The starting design is a nanobody against a PqqD family protein from Bacillota, and it sits with its CDR3 between a target strand and a neighboring helix. All structures here are computed, and the effect of each change is inferred from how the modelled interface rates, with nothing measured.

Target: MKKMEKSIKIVRQDNGAVVFDKSTGIYFQTNDVGVYILECLSKDIDIKSIIEKIVSEFGINIKQAESDVKEFIKSLREVGLY

Starting nanobody: EVQLQASGGGFVQPGGSLRLSCAASGSTLSTYDVGWFRQAPGKEREFVSAIDSGGGGTSYYADSVKGRFTISRDNSKNTVYLQMNSLRAEDTATYYCAPLRRVGPLRVVEYWGQGTQVTVSS

Folding the sequences together gives this model.
Amino acid sequence: MKKMEKSIKIVRQDNGAVVFDKSTGIYFQTNDVGVYILECLSKDIDIKSIIEKIVSEFGINIKQAESDVKEFIKSLREVGLY
Amino acid sequence: EVQLQASGGGFVQPGGSLRLSCAASGSTLSTYDVGWFRQAPGKEREFVSAIDSGGGGTSYYADSVKGRFTISRDNSKNTVYLQMNSLRAEDTATYYCAPLRRVGPLRVVEYWGQGTQVTVSS
Repeated sequence: MKKMEKSIKIVRQDNGAVVFDKSTGIYFQTNDVGVYILECLSKDIDIKSIIEKIVSEFGINIKQAESDVKEFIKSLREVGLY
Repeated sequence: EVQLQASGGGFVQPGGSLRLSCAASGSTLSTYDVGWFRQAPGKEREFVSAIDSGGGGTSYYADSVKGRFTISRDNSKNTVYLQMNSLRAEDTATYYCAPLRRVGPLRVVEYWGQGTQVTVSS
């Protein structure tokens, strides 16, 4: 299982974050759910636990949380960060 | 990918105002999410503000500029603006605008154009 790149910098904003990855030079912005997922990944929390935490933290149903986390991970892979 | 050009920078005293413009030649800007970023000497580039595509798009702001800066879009002029009020010395930076590509929930900048210098000094 591929780990999140440790070269990323997360700059918290009022409603999300900007993320910079020195190794790829890519900047991206994401929302509060995305920031939460990134922070969990940086702490090596497994995906099943992340899904459960998203349900608790944001109050969305478990199927939606699973879909959101999986799509976020896919997006990170597409840009080369996971 | 569309190339965007930032303009409107200059020298201004603390408390002053400037309006930056972000324009694309030959492309319709209204179909793009657009972000403003800035970089001060010796610091990492940071997010300032963004506006979603379309005429009624949602606007987003960094905490440090919220309430002082306003992003807007004028489709008749094919331009995105950043109105900067109540400027402070810490706002001194090169300002860049860039098209944002959506990758799921991410908004990604893959390349940068030229920036415009804003200097806030007495």

Numbering runs sequentially along each chain, without an antibody scheme. The binder's R107 and V109 pair backbone to backbone with target Q29 and Y27, while V103, P105 and L106 rest against the helix carrying F72, S75 and V79. From the framework, R45 and W112 lie on target Y27, and E44 and K66 form salt bridges with target K22 and D14.

## Mutant 1: R101H, P105A, V108A

In this variant, predicted recognition of the target is poorer. Before the changes, R101 grazes target E78, P105 rests on F72 and V108 on F28. The alanines offer those rings less nonpolar surface, a plausible cost, but the mutant has no reliable pose to confirm it.

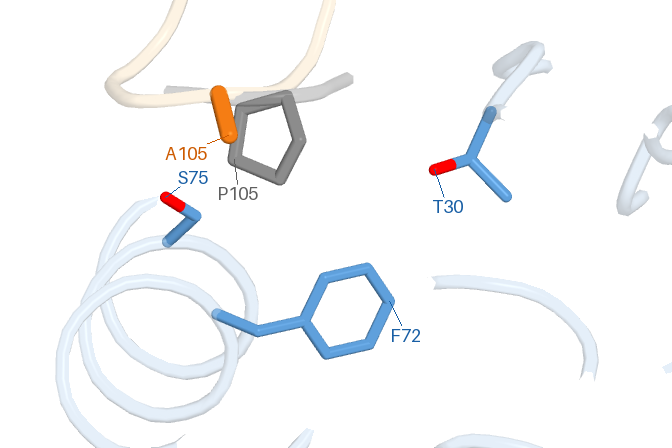
P105A laid onto the earlier pose near target T30, F72 and S75, with the old side chain gray, the new one orange and target residues blue. Each close-up shows one of several predicted models, with close polar atoms joined by dashes; the text goes by what most predictions agree on, which may be fewer bonds.

## Mutant 2: L106G, R107N

This pair is likely a setback. L106 lies against target F28, F72 and S75, and glycine removes that side chain while loosening the loop. R107 binds through its backbone, which asparagine could also do, but the complex is too uncertain to tell.

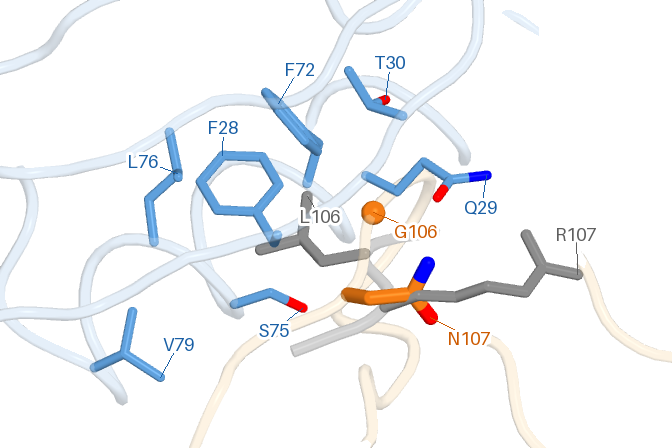
L106G and R107N near target F28, Q29, F72 and S75.

## Mutant 3: L106N

Here's what L106N does to this binder: it lowers predicted affinity. No convincing pose emerges. Asparagine is close to leucine in size but polar, so the patch formed by target F28 and F72 probably prefers hydrocarbon.

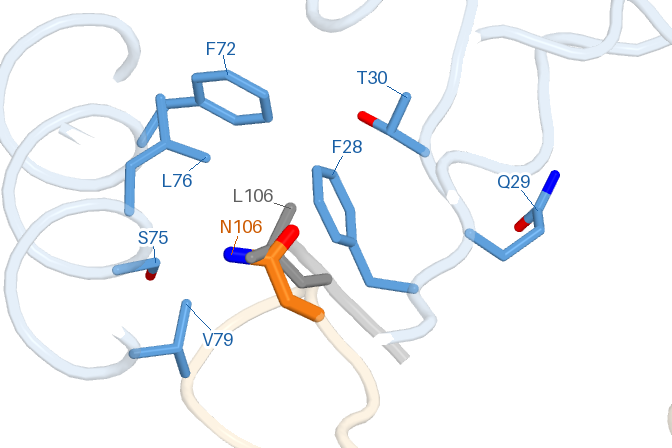
L106N beside target F28, F72 and S75.

## Mutant 4: V103Q, P105V, R107L

The computed outcome is a loss of binding. Glutamine puts a polar group where V103 nestles against target S75, E78 and V79, and valine removes proline's restraint on the loop. R107L also takes away a charge. With the pose unresolved, I can't separate these effects.

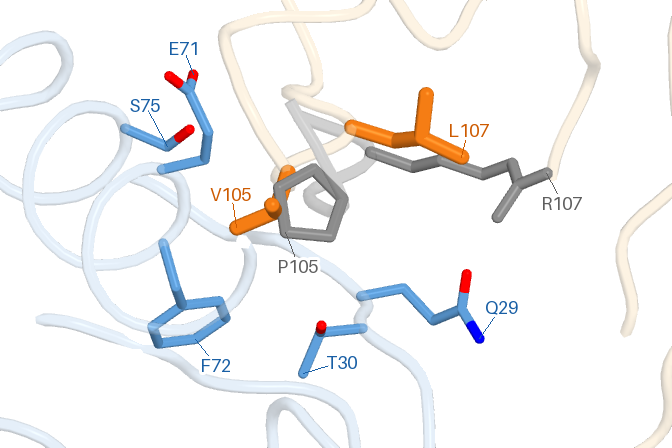
P105V and R107L laid onto the earlier pose near target Q29, E71 and F72.

## Mutant 5: G104R

With G104R, modelled recognition is poorer. G104 only brushes target S75, and the mutant has no dependable placement, so contacts explain little. The turn may need glycine's flexibility or lack room for arginine.

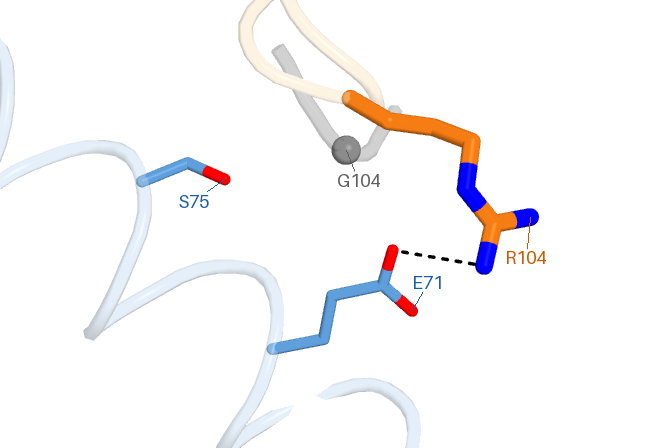
G104R near target E71 and S75.

## Mutant 6: P105N, V108L, V109P

These changes are likely a step back. The first two alter side chains touching target F72 and F28. V109 pairs with the backbone of target Y27, and proline has no amide hydrogen to donate. That makes it a suspect, though the model settles on no clear arrangement.

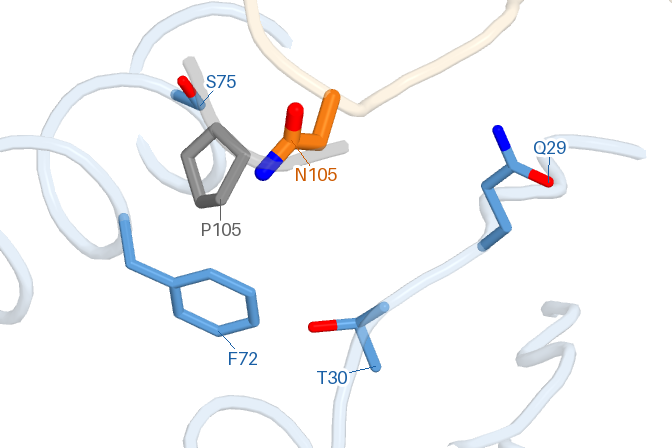
P105N near target Q29, T30 and F72.

## Mutant 7: L106I, V109L

Together, these lower predicted affinity, and the pose becomes uncertain. Both keep hydrophobic character but shift the branching, at the binder's contact with target F28 and F72 and at its pairing with Y27. Leucine suits strands less well than valine, but either change could be responsible.

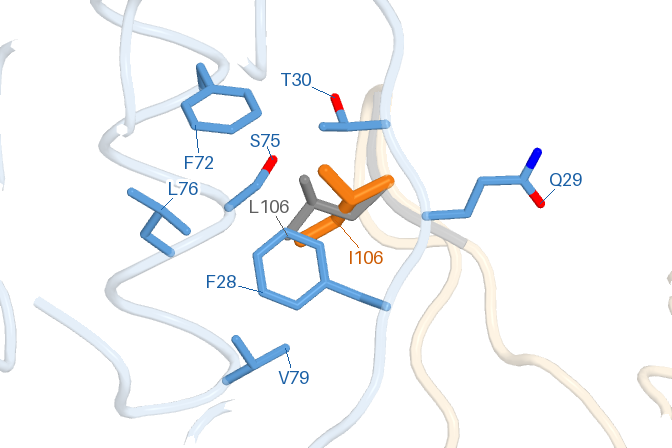
L106I beside target F28, F72 and S75.

## Mutant 8: V103I, L106F, R107H

The expected result is weaker binding. V103I and L106F add bulk against the target helix, and R107H puts a ring where the binder pairs with Q29. Crowding is possible, but there is no trustworthy pose to check.

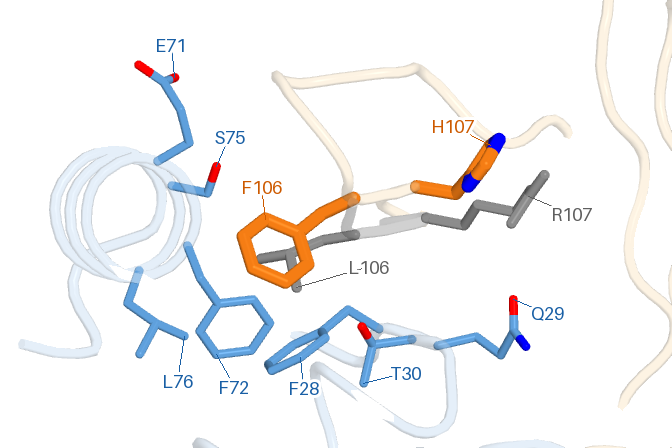
L106F and R107H laid onto the earlier pose near target F28, Q29 and F72.

## Mutant 9: D33N

In the D33N variant, predicted recognition is better. Neither residue at this CDR1 position touches the target consistently, yet P105 gains a backbone hydrogen bond to target T30, and R107 adds a hydrogen bond to Q29. Removing the negative charge may help CDR3 settle indirectly. This becomes the working design.

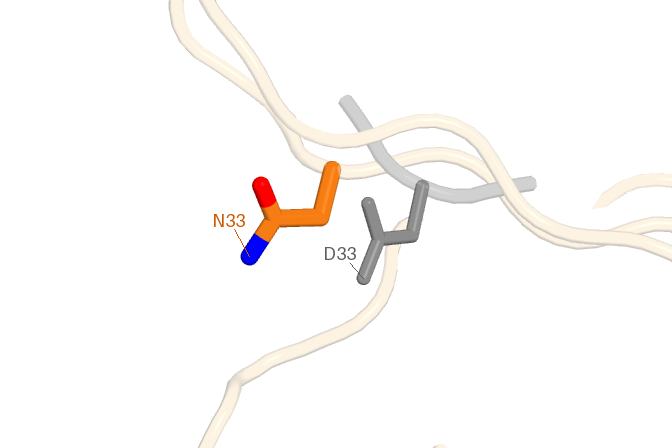
D33N, with no target residue close enough to draw.

## Mutant 10: V103T, L106I, R107N

This set is likely a setback against the working design. Threonine adds a hydroxyl beside target V79, isoleucine reshapes the contact with F28 and F72, and asparagine may not reproduce R107's added bond to Q29. The mutant can't be placed reliably, so these remain guesses.

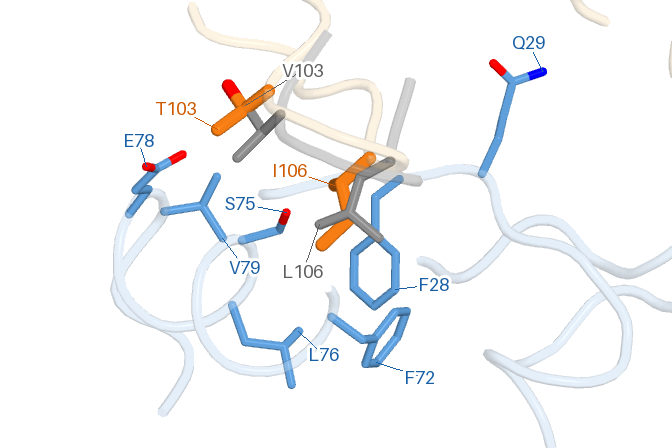
L106I and V103T near target F28, F72, S75 and V79.

## Mutant 11: R101Y, P105L, L106F

These changes cut predicted affinity sharply. In the working design, R101 skims target V79, P105 lies on E71 and F72, and L106 reaches F28, F72, S75 and V79. The larger side chains at 105 and 106 may overfill that surface, though no firm pose shows it.

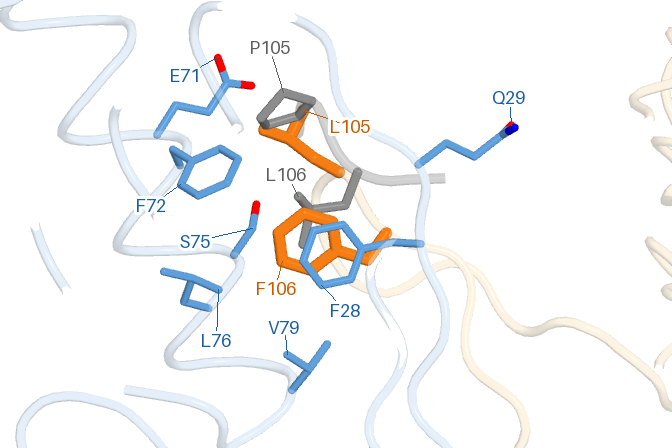
L106F and P105L near target F28, E71, F72 and S75.

## Mutant 12: L106P

The computed outcome of L106P is a large loss of binding, with no credible pose. Proline is nonpolar, but it lacks leucine's reach toward target F28 and F72. It also constrains the backbone right beside R107's pairing with Q29.

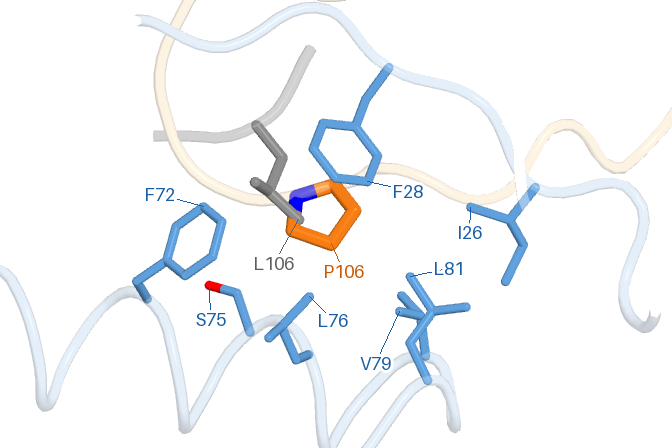
L106P near target F28, F72, L76 and V79.

## Mutant 13: A50Q, L100F, P105S

In this variant, modelled recognition is better. A50 and L100 have no lasting target contacts, whereas Q50 hydrogen-bonds to target Q13 and Q29, and F100 lies across V18, F28 and Q29. An amide suits those glutamines, and a ring suits the nonpolar strand face. S105 trades proline's contacts with T30, E71 and F72 for a backbone hydrogen bond to S75.

Elsewhere, N33 bonds to target Q29 and L106 reaches L76, while V103 stops packing against S75 and R107 loses its extra bond to Q29. The credit can't be divided, and all three changes join the working design.

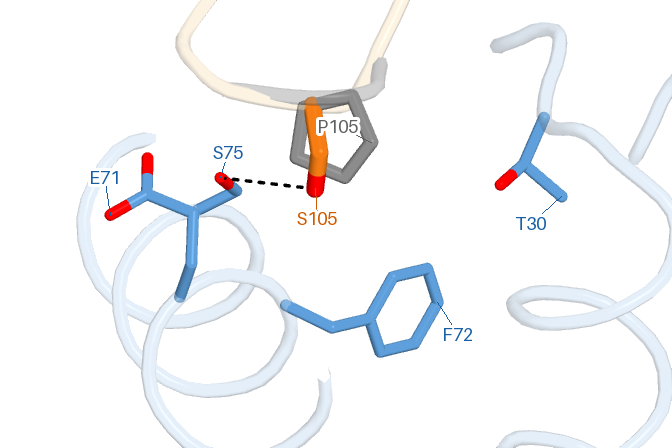
P105S near target T30, E71, F72 and S75.

## Mutant 14: D52R, L106I

This pair is likely a major improvement. D52 hardly reaches target Q29, but R52 hydrogen-bonds to Q13 and the backbone of N15. A long, positive donor plausibly suits a loop that also carries acidic D14. Binder Y60 gains a hydrogen bond to D14, and V103 a backbone bond to S75.

I106 keeps target F28, F72 and S75 but gives up L76. The new contacts point toward R52, although neither change is tested alone. Isoleucine, present in the weaker mutants 7 and 10, is evidently tolerated in this setting. Both changes carry forward.

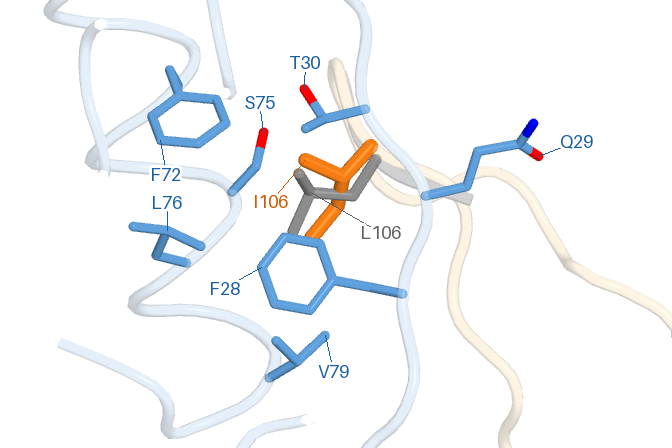
L106I beside target F28, F72, S75 and L76.

## Mutant 15: R52N, V103R, R107Y

Here the changes greatly lower predicted affinity. The shorter N52 loses target Q13 and N15 and merely grazes Q29, and Y60's bond to D14 disappears too. R103 keeps the S75 backbone bond and V79 contact but loses E78, while Y107 preserves the pairing with Q29. Losing that loop's hydrogen bonds is the likeliest cause, though it isn't isolated.

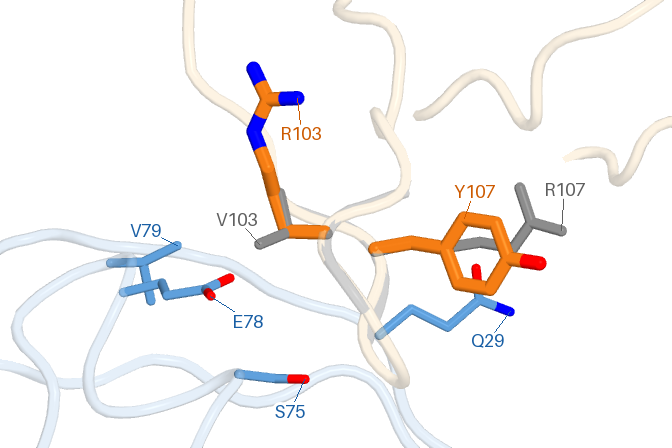
V103R and R107Y near target Q29, S75, E78 and V79.

## Mutant 16: F100Q, I106K

The predicted outcome is a steep loss of binding, and the pose is no longer well defined. F100 and I106 both contact target F28, with V18 and F72 alongside. An amide and a charged amine probably suit this greasy surface poorly.

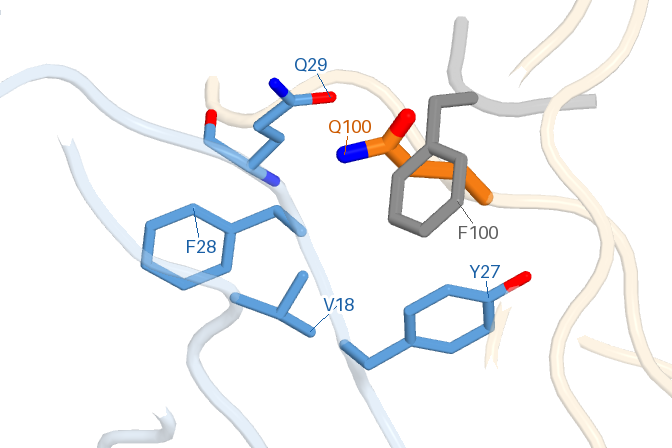
F100Q near target V18, Y27, F28 and Q29.

## What this target wants

The best design is mutant 14, carrying D33N, A50Q, D52R, L100F, P105S and L106I. It is predicted to bind far better than the start, with a confidently modelled interface.

Final nanobody: EVQLQASGGGFVQPGGSLRLSCAASGSTLSTYNVGWFRQAPGKEREFVSQIRSGGGGTSYYADSVKGRFTISRDNSKNTVYLQMNSLRAEDTATYYCAPFRRVGSIRVVEYWGQGTQVTVSS

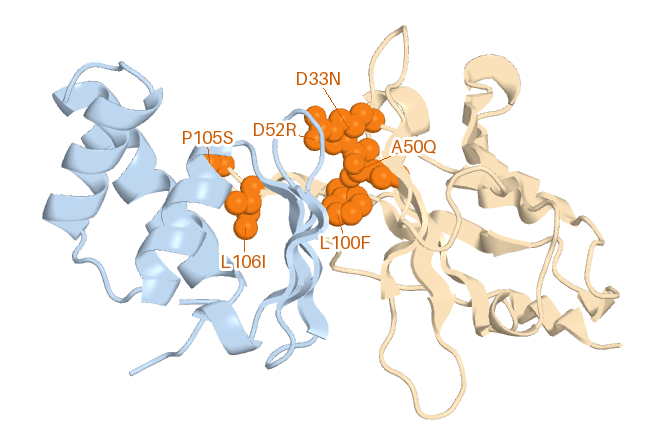
The final complex, with the target pale blue, the binder pale orange and side chains that differ from the start as orange spheres.

The predictions favor a hydrophobic center: an aromatic ring at binder position 100 over target V18 and F28, leucine or isoleucine at 106 against F28 and F72, and valines at 103 and 108 beside V79. Binder residues 107 and 109 pair by backbone with target Q29 and Y27, and framework F37, F47 and W112 surround Y27.

Around that center, they favor hydrogen-bonding side chains: N33 and Q50 toward target Q29, Q50 and R52 toward Q13, Y60 toward D14, and S105 toward S75.

They argue most directly against asparagine or proline at 106, arginine at 104 and aspartate at 33. On evidence from combined changes only, they also discourage a short side chain at 52, a polar one at 100, phenylalanine or lysine at 106, and proline at 109.